# Shaping a minibinder for segregation and condensation protein B

Our target is segregation and condensation protein B, from Gammaproteobacteria.

Target sequence: MNEPALESILEAALLAAGEPLSVEQLRGLFPEEAQPAPRDIEAALVRLQGQLDGRGVVLRQVASGYRLQVPETFAPWVARLWEEKPARYSRAILETLAIIAYRQPITRGEIEEIRGVSLSSSIMRTLQERGWVRVAGHRDAPGRPAVYATTRDFLDHFNLAGLSDLPSLMELGDHGPEHPELDLEMPV

Starting binder: MSKKVLKKFEELLKKHYPSGEEFYKKIKEKVKKRKPKNEEELWMASVEEVKKDPVFKELREYFKNSPEGFDFAEFLLYLIALIFFLKIKAEQ

This is the structural model for those sequences.
Amino acid sequence: MNEPALESILEAALLAAGEPLSVEQLRGLFPEEAQPAPRDIEAALVRLQGQLDGRGVVLRQVASGYRLQVPETFAPWVARLWEEKPARYSRAILETLAIIAYRQPITRGEIEEIRGVSLSSSIMRTLQERGWVRVAGHRDAPGRPAVYATTRDFLDHFNLAGLSDLPSLMELGDHGPEHPELDLEMPV
Amino acid sequence: MSKKVLKKFEELLKKHYPSGEEFYKKIKEKVKKRKPKNEEELWMASVEEVKKDPVFKELREYFKNSPEGFDFAEFLLYLIALIFFLKIKAEQ
């Protein structure tokens, strides 16, 4: 009796779950005495990704693990299934989210200092209700204000494996020696 | 998706500017021309000038039909604007 290939089992599980699965969650699909090693799971996922090449599904790593999703090149057709445009986030929500992502852990007061205006309760509530922002602790200061940080769900939504995927100040503004432009050959 | 947006951002940045420092200097110059009177106006100017710049105009256009790509491009816009806003403040 032939057992299915490991990568086929993982494909079926990822499809059925409808949400990201970690390597440990994928290992948990097997009886304890037959659990593949983490490296065997990872190798099978690499094989699955190769088998999906050129198809309408791609394997993607996100913060919470791996998931199957539709490649963005198919979005023009697939988006029509819902017959309405995807919701776009307000400027205030994306501004606040960017501030938290860059400066976390950060208090409401510190966010307001950067923005120059009061932060409406609806913005923070929206970010928390979407699961993108959480209270990560409290500052040792008068009032013991909450500090906020991004969540794993934030990383998953934006298809990030970690915060290190974001550009930093060092990458954009604090570079070393100048690179003078060379004269270029003109057309023949 | 996010890696594709970041890759495209880097490609567009190199297309329009010799370095990130030159991108920053161009945005700073345009922000200062708007004569912001306070930090709120400085922040709004930083956002608007980054949004209007060819790097982000082309990035947002490239991903306009990709909901996840467009959301990340918008998020990246505000992140870059924040970096530049803080750098401008530090230089004043």

All structures and binding outcomes here are model predictions, and experiments might show something different.

## The binder's fifth helix and its surroundings

We begin with D71E/L82F, both in helix 5 of the binder, and this candidate scores level with the start. The longer glutamate keeps the contact with target Tyr89, reaches Phe158 and hydrogen-bonds to His157. The phenylalanine keeps target Ile99 and Tyr102 while adding Arg103 and Ile114. Meanwhile, binder Glu68 comes near the like charge of target Glu72. The extra contacts bring no net gain, so the start remains our incumbent, the design to beat.

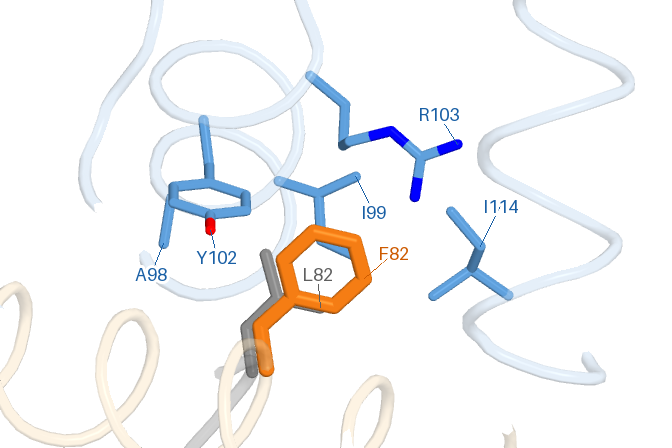
L82F beside target Ile99, Tyr102, Arg103 and Ile114, with the old side chain gray, the new one orange and target residues blue. The close-ups each come from a single predicted structure, whose polar contacts are dashed; only those that persist from model to model count as bonds in the text.

Next, K4E/L79A, in helices 1 and 5, comes out ahead in the prediction. Reversing the charge at position 4 trades a salt bridge with target Glu72 for one with Arg60. Alanine at 79 still touches target Tyr102, with less bulk, and binder Leu6 now meets target Pro167. Either swap could be responsible, and we carry both forward.

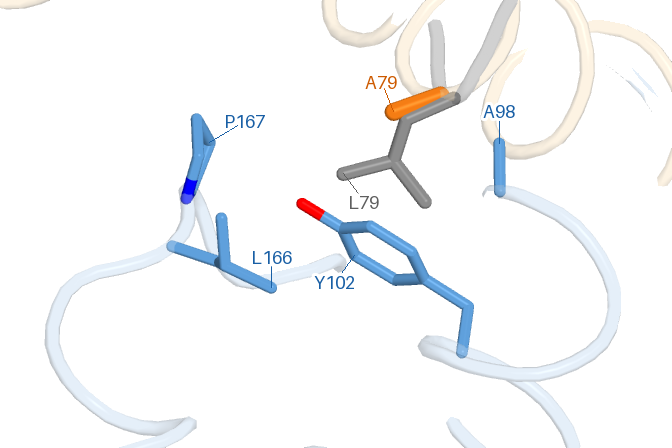
L79A with target Ala98, Tyr102, Leu166 and Pro167.

L76F, in helix 5, scores below the new incumbent. Leucine and phenylalanine both rest against Pro167 in a target loop, and binder Phe75 even gains a contact with target Phe158. The contacts don't explain the drop, and the leucine stays.

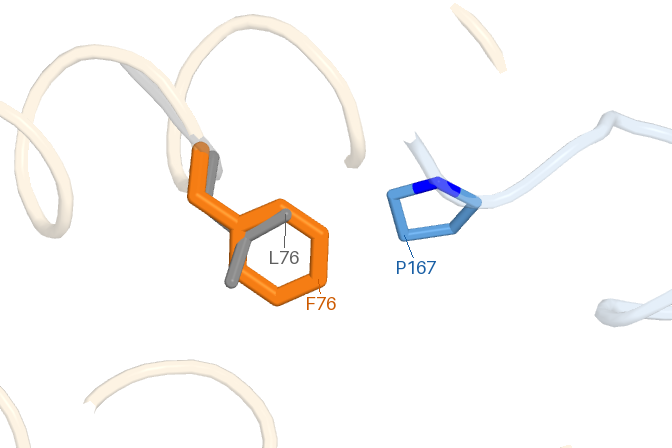
L76F next to target Pro167.

## Helix 3 and the aromatic side chains

Moving to helix 3, we try E39N, which scores above the incumbent. The glutamate only grazes target Glu113, whereas the asparagine hydrogen-bonds to its backbone. A neutral amide that can donate a hydrogen bond plausibly suits this acidic neighbor better than another negative charge does. We keep the swap.

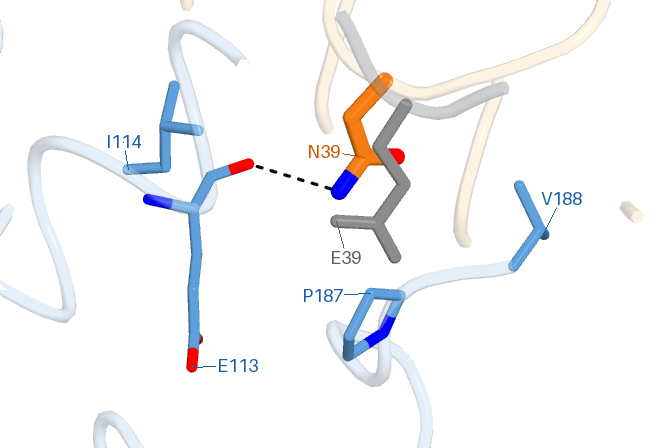
E39N with target Glu113 and Ile114.

F75Y adds a single hydroxyl in helix 5, and the candidate falls far behind in the prediction. The phenylalanine sits in a hydrophobic pocket made by target Leu97, Ala98, Ala101, Phe154 and Leu166. With tyrosine, the binder cannot be placed reliably, so we have no new contacts to inspect. The likely trouble is a polar group forced into a snug, oily space.

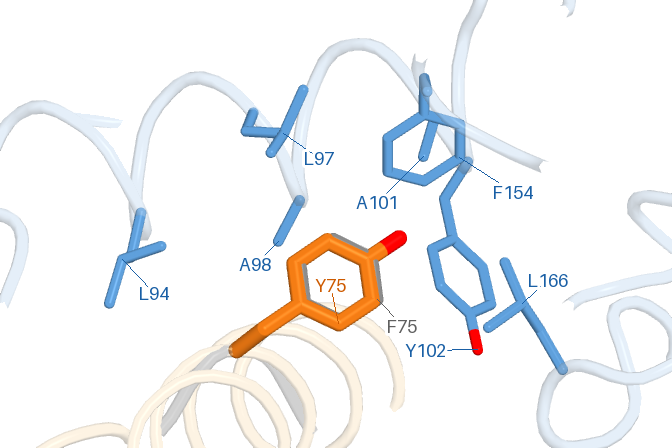
F75Y laid onto the earlier design's pose, among target Leu97, Ala98, Ala101, Phe154 and Leu166.

Back in helix 3, E40I comes out behind. The glutamate lies along the target loop at Gly116 and Val117, while isoleucine touches only Gly116. Binder Asn39 also loses its hydrogen bond, so the branched, nonpolar side chain may be unsettling its neighbor.

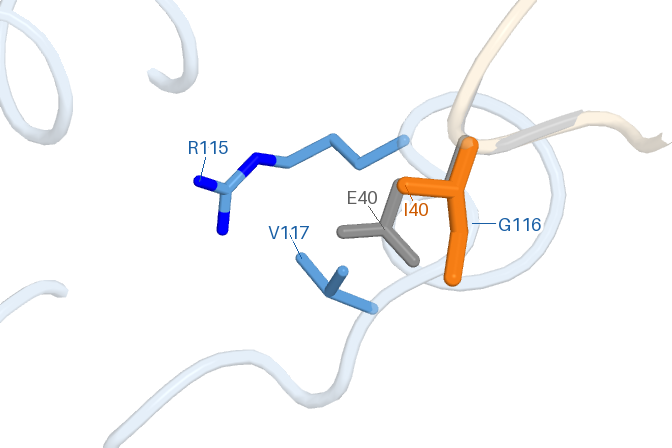
E40I near target Arg115, Gly116 and Val117, with the old binder laid onto the new pose.

The helix 5 pair F70W/Y78M scores far below the incumbent. Position 70 still touches target Arg88, and position 78 still touches target Arg91, Leu94 and Glu95. Farther along, however, binder Leu82 and Leu86 lose target Ile114 and Arg103, respectively. Perhaps the helix seats less well, but we cannot say which swap is to blame.

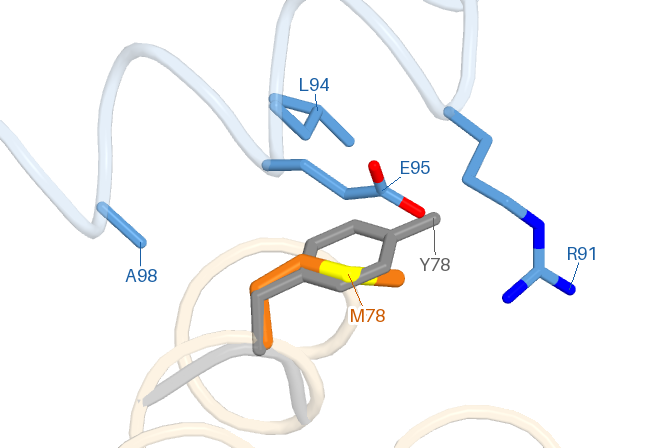
Y78M against target Arg91, Leu94 and Glu95, with the old binder laid onto the new pose.

What about W43F, in helix 3? It comes out far behind. The tryptophan lies against target Glu95 and Arg115 and hydrogen-bonds to Glu95. Phenylalanine still touches Glu95, but has no donor for that bond and no longer reaches Arg115. Several helix 5 contacts go too, suggesting that the indole helps position the binder. Our incumbent still carries just K4E/E39N/L79A.

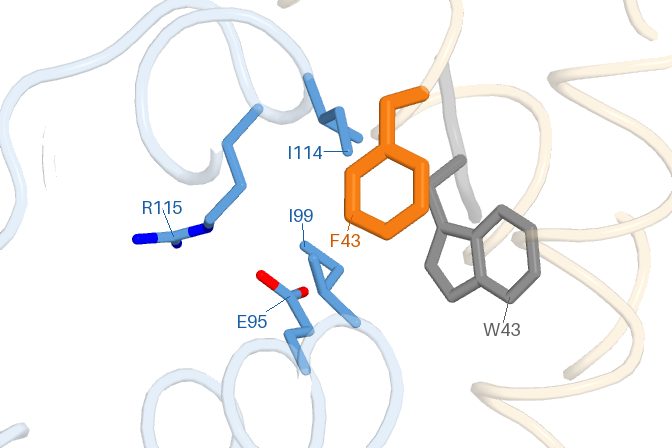
W43F with target Glu95, Ile99, Ile114 and Arg115.

## Toward the target's His157 and Glu72

We now revisit D71E/L82F on this incumbent, and it comes out behind. Binder Glu71 again hydrogen-bonds to target His157. The phenylalanine adds target Arg103, but Ile114 is already within the leucine's reach here. The pose shifts, and binder Trp43 loses touch with target Arg115.

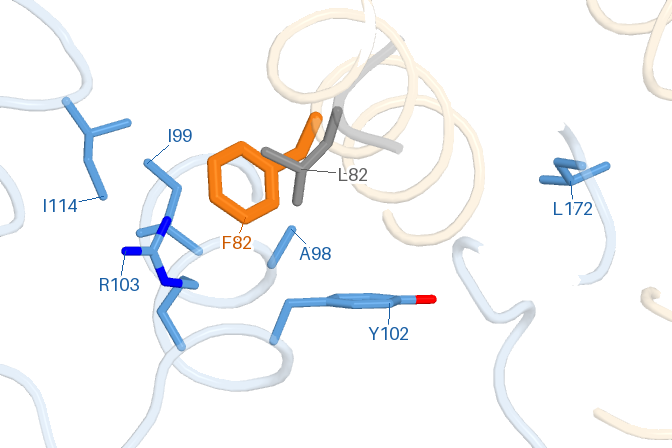
L82F among target Ile99, Tyr102, Arg103, Ile114 and Leu172.

Take D71E alone, and the candidate scores above the incumbent. Where aspartate touches only target Tyr89, an extra methylene lets glutamate reach Phe158 and hydrogen-bond to His157 as well. The pose shifts here too, and binder Phe75 gains target Phe158. We keep D71E. Since this candidate and the previous one differ only at position 82, we can infer that the phenylalanine is the liability, perhaps through its bulk.

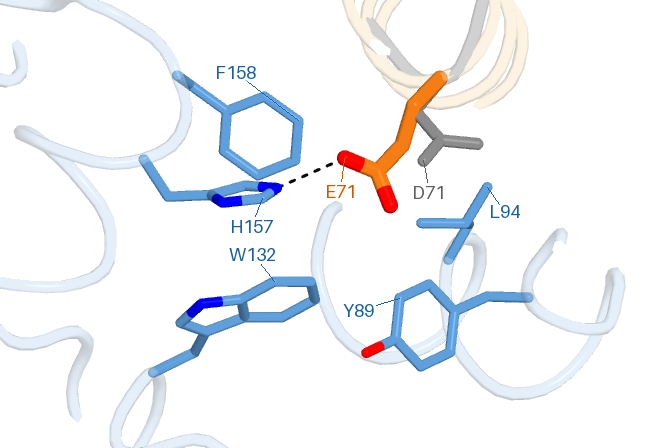
D71E with target Tyr89, His157 and Phe158, with the old binder laid onto the new pose.

G69A, early in helix 5, leaves the prediction about where it is. Glycine and alanine both merely brush target Glu72, so the added methyl seems to have little to do. We stay with glycine.

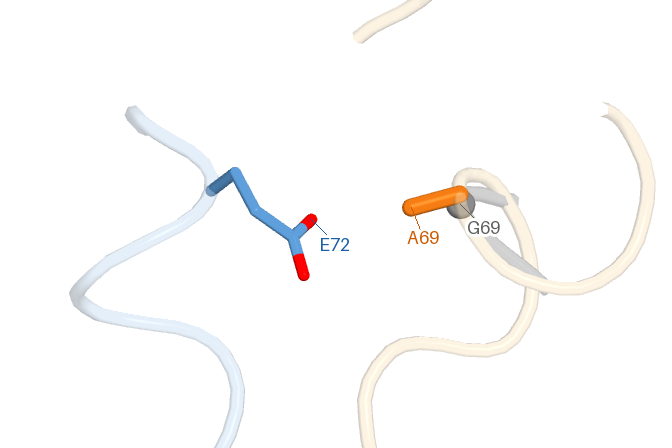
G69A near target Glu72.

With S2R, at the start of helix 1, the candidate scores below the incumbent. The serine hydrogen-bonds to the target backbone at Phe158 and Asn159, whereas arginine finds no lasting partner. Binder Met1 also loses target Glu72. A short polar side chain seems to fit this close approach better than a long, flexible one.

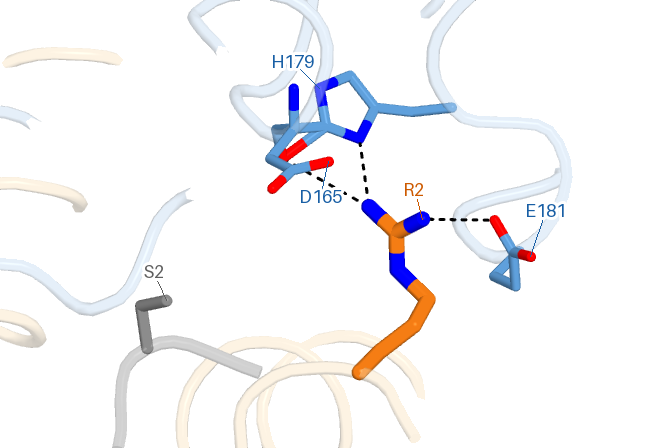
S2R with target Asp165, His179 and Glu181, with the old binder laid onto the new pose.

Two residues along, E4F roughly ties with the incumbent. The glutamate forms a salt bridge with target Arg60 but also sits against the negative Glu72. Phenylalanine gives up both attraction and repulsion, and lies against target Glu72 and Thr73. These effects may cancel, and the glutamate stays.

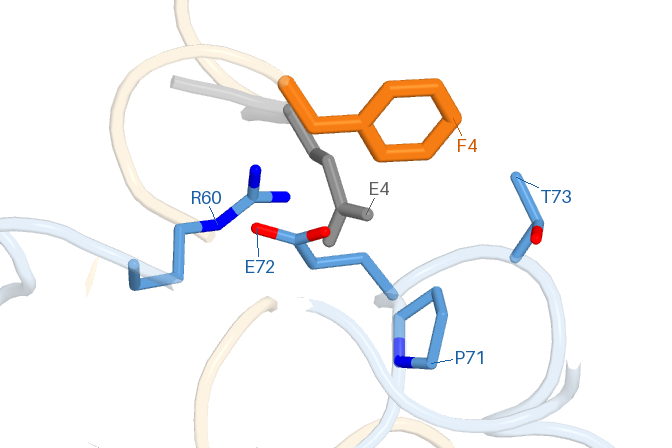
E4F among target Arg60, Pro71, Glu72 and Thr73.

## Around the target's Ile114 and Arg91

N39H returns us to helix 3 and comes out behind in the prediction. The asparagine's hydrogen bond to the backbone of target Glu113 disappears, and histidine only skims Glu113, Ile114 and Gly116. Histidine can donate a hydrogen bond too, so geometry probably matters as much as polarity here.

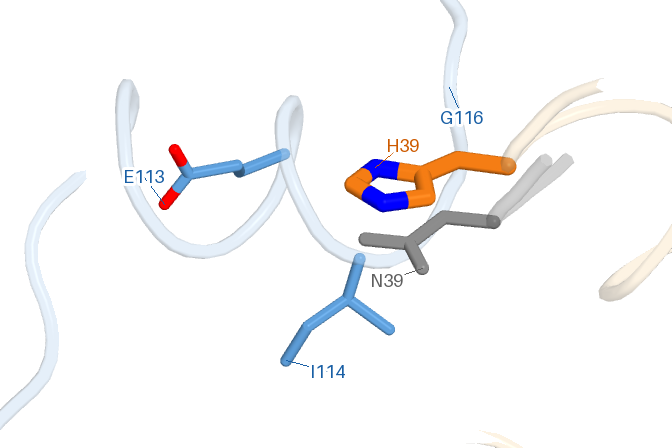
N39H beside target Glu113, Ile114 and Gly116.

F85Y, late in helix 5, comes out ahead. The ring keeps its contact with target Ile114, and the new hydroxyl hydrogen-bonds to that residue's backbone. Compare position 75: the same chemical change is costly in a nonpolar pocket, yet helps here, presumably because the hydroxyl has a partner. F85Y joins the incumbent.

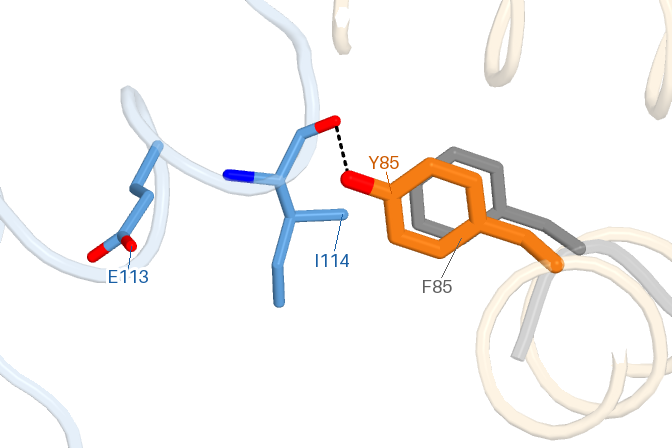
F85Y beside target Glu113 and Ile114.

For E40N/E48D, both in helix 3, the prediction is essentially unchanged. Asparagine preserves the contacts with target Gly116 and Val117, while the shorter aspartate loses the salt bridge to target Arg91. Either that bridge contributes little or the other swap compensates. Neither is carried forward.

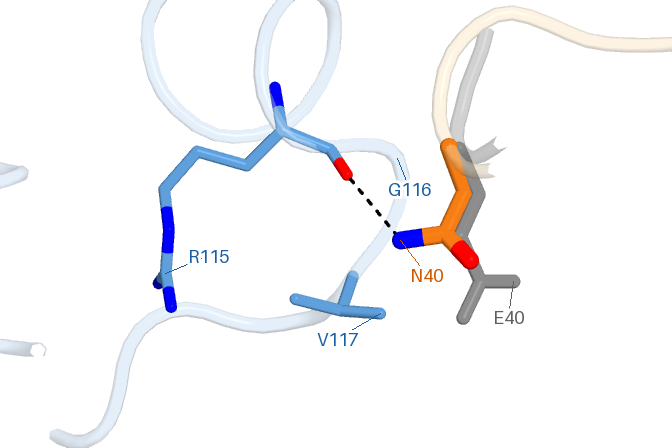
E40N along target Arg115, Gly116 and Val117.

V47Y/I80Y puts tyrosines into helices 3 and 5, and scores far below the incumbent. Position 47 goes from grazing target Arg91 to resting against it, while position 80 gives up target Leu169 for glancing contacts with Pro167 and Met170. Binder Asn39 loses its hydrogen bond, and binder Trp43 and Leu82 lose target Arg115 and Ile114. Added bulk may disturb the fit, though we cannot separate the two swaps.

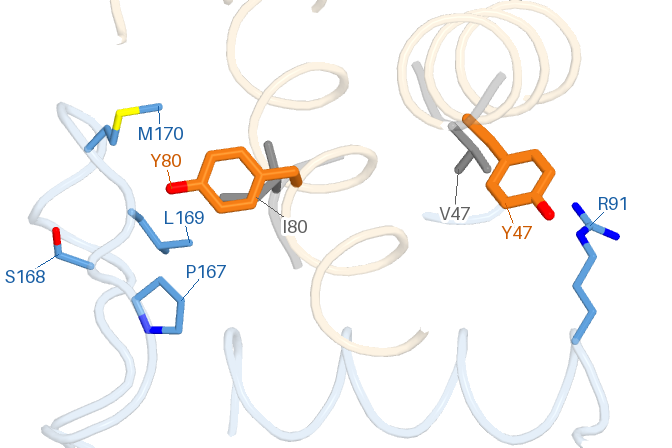
V47Y/I80Y with target Arg91, Pro167, Leu169 and Met170.

## The interface as a whole

The best design of the series carries K4E/E39N/D71E/L79A/F85Y and comes out far ahead of the start in the prediction.

Its sequence: MSKEVLKKFEELLKKHYPSGEEFYKKIKEKVKKRKPKNNEELWMASVEEVKKDPVFKELREYFKNSPEGFEFAEFLLYAIALIFYLKIKAEQ

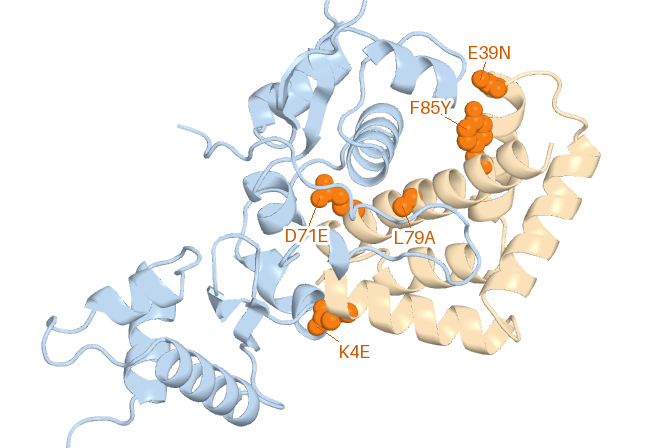
The whole final complex, with the target pale blue, the binder pale orange and side chains that differ from the start as orange spheres.

So what does this target want? The predictions favor a largely hydrophobic face on binder helix 5. Its Phe75 fills the nonpolar pocket, Tyr78 lies across target Arg91, Leu94 and Glu95, and Leu82 meets target Ile99, Tyr102 and Ile114. Binder Leu76 and Ile80 cover the target loop at Pro167 and Leu169. From helix 3, Trp43 supplies both a broad ring and a hydrogen bond.

Around that core, they favor polar binder side chains of matching reach: Ser2, Asn39 and Tyr85 for the target backbone, and Glu71 for target His157. Binder positions 4 and 69 are more forgiving, position 40 appears to prefer a polar residue, and Ala79 is supported only as part of a pair.

They disfavor a hydroxyl at 75, phenylalanine at 43, 76 or 82, swaps that break the hydrogen bonds at 2 or 39, and the pairs F70W/Y78M and V47Y/I80Y. For predicted binding, a well-placed hydrogen bond tends to do more here than extra bulk.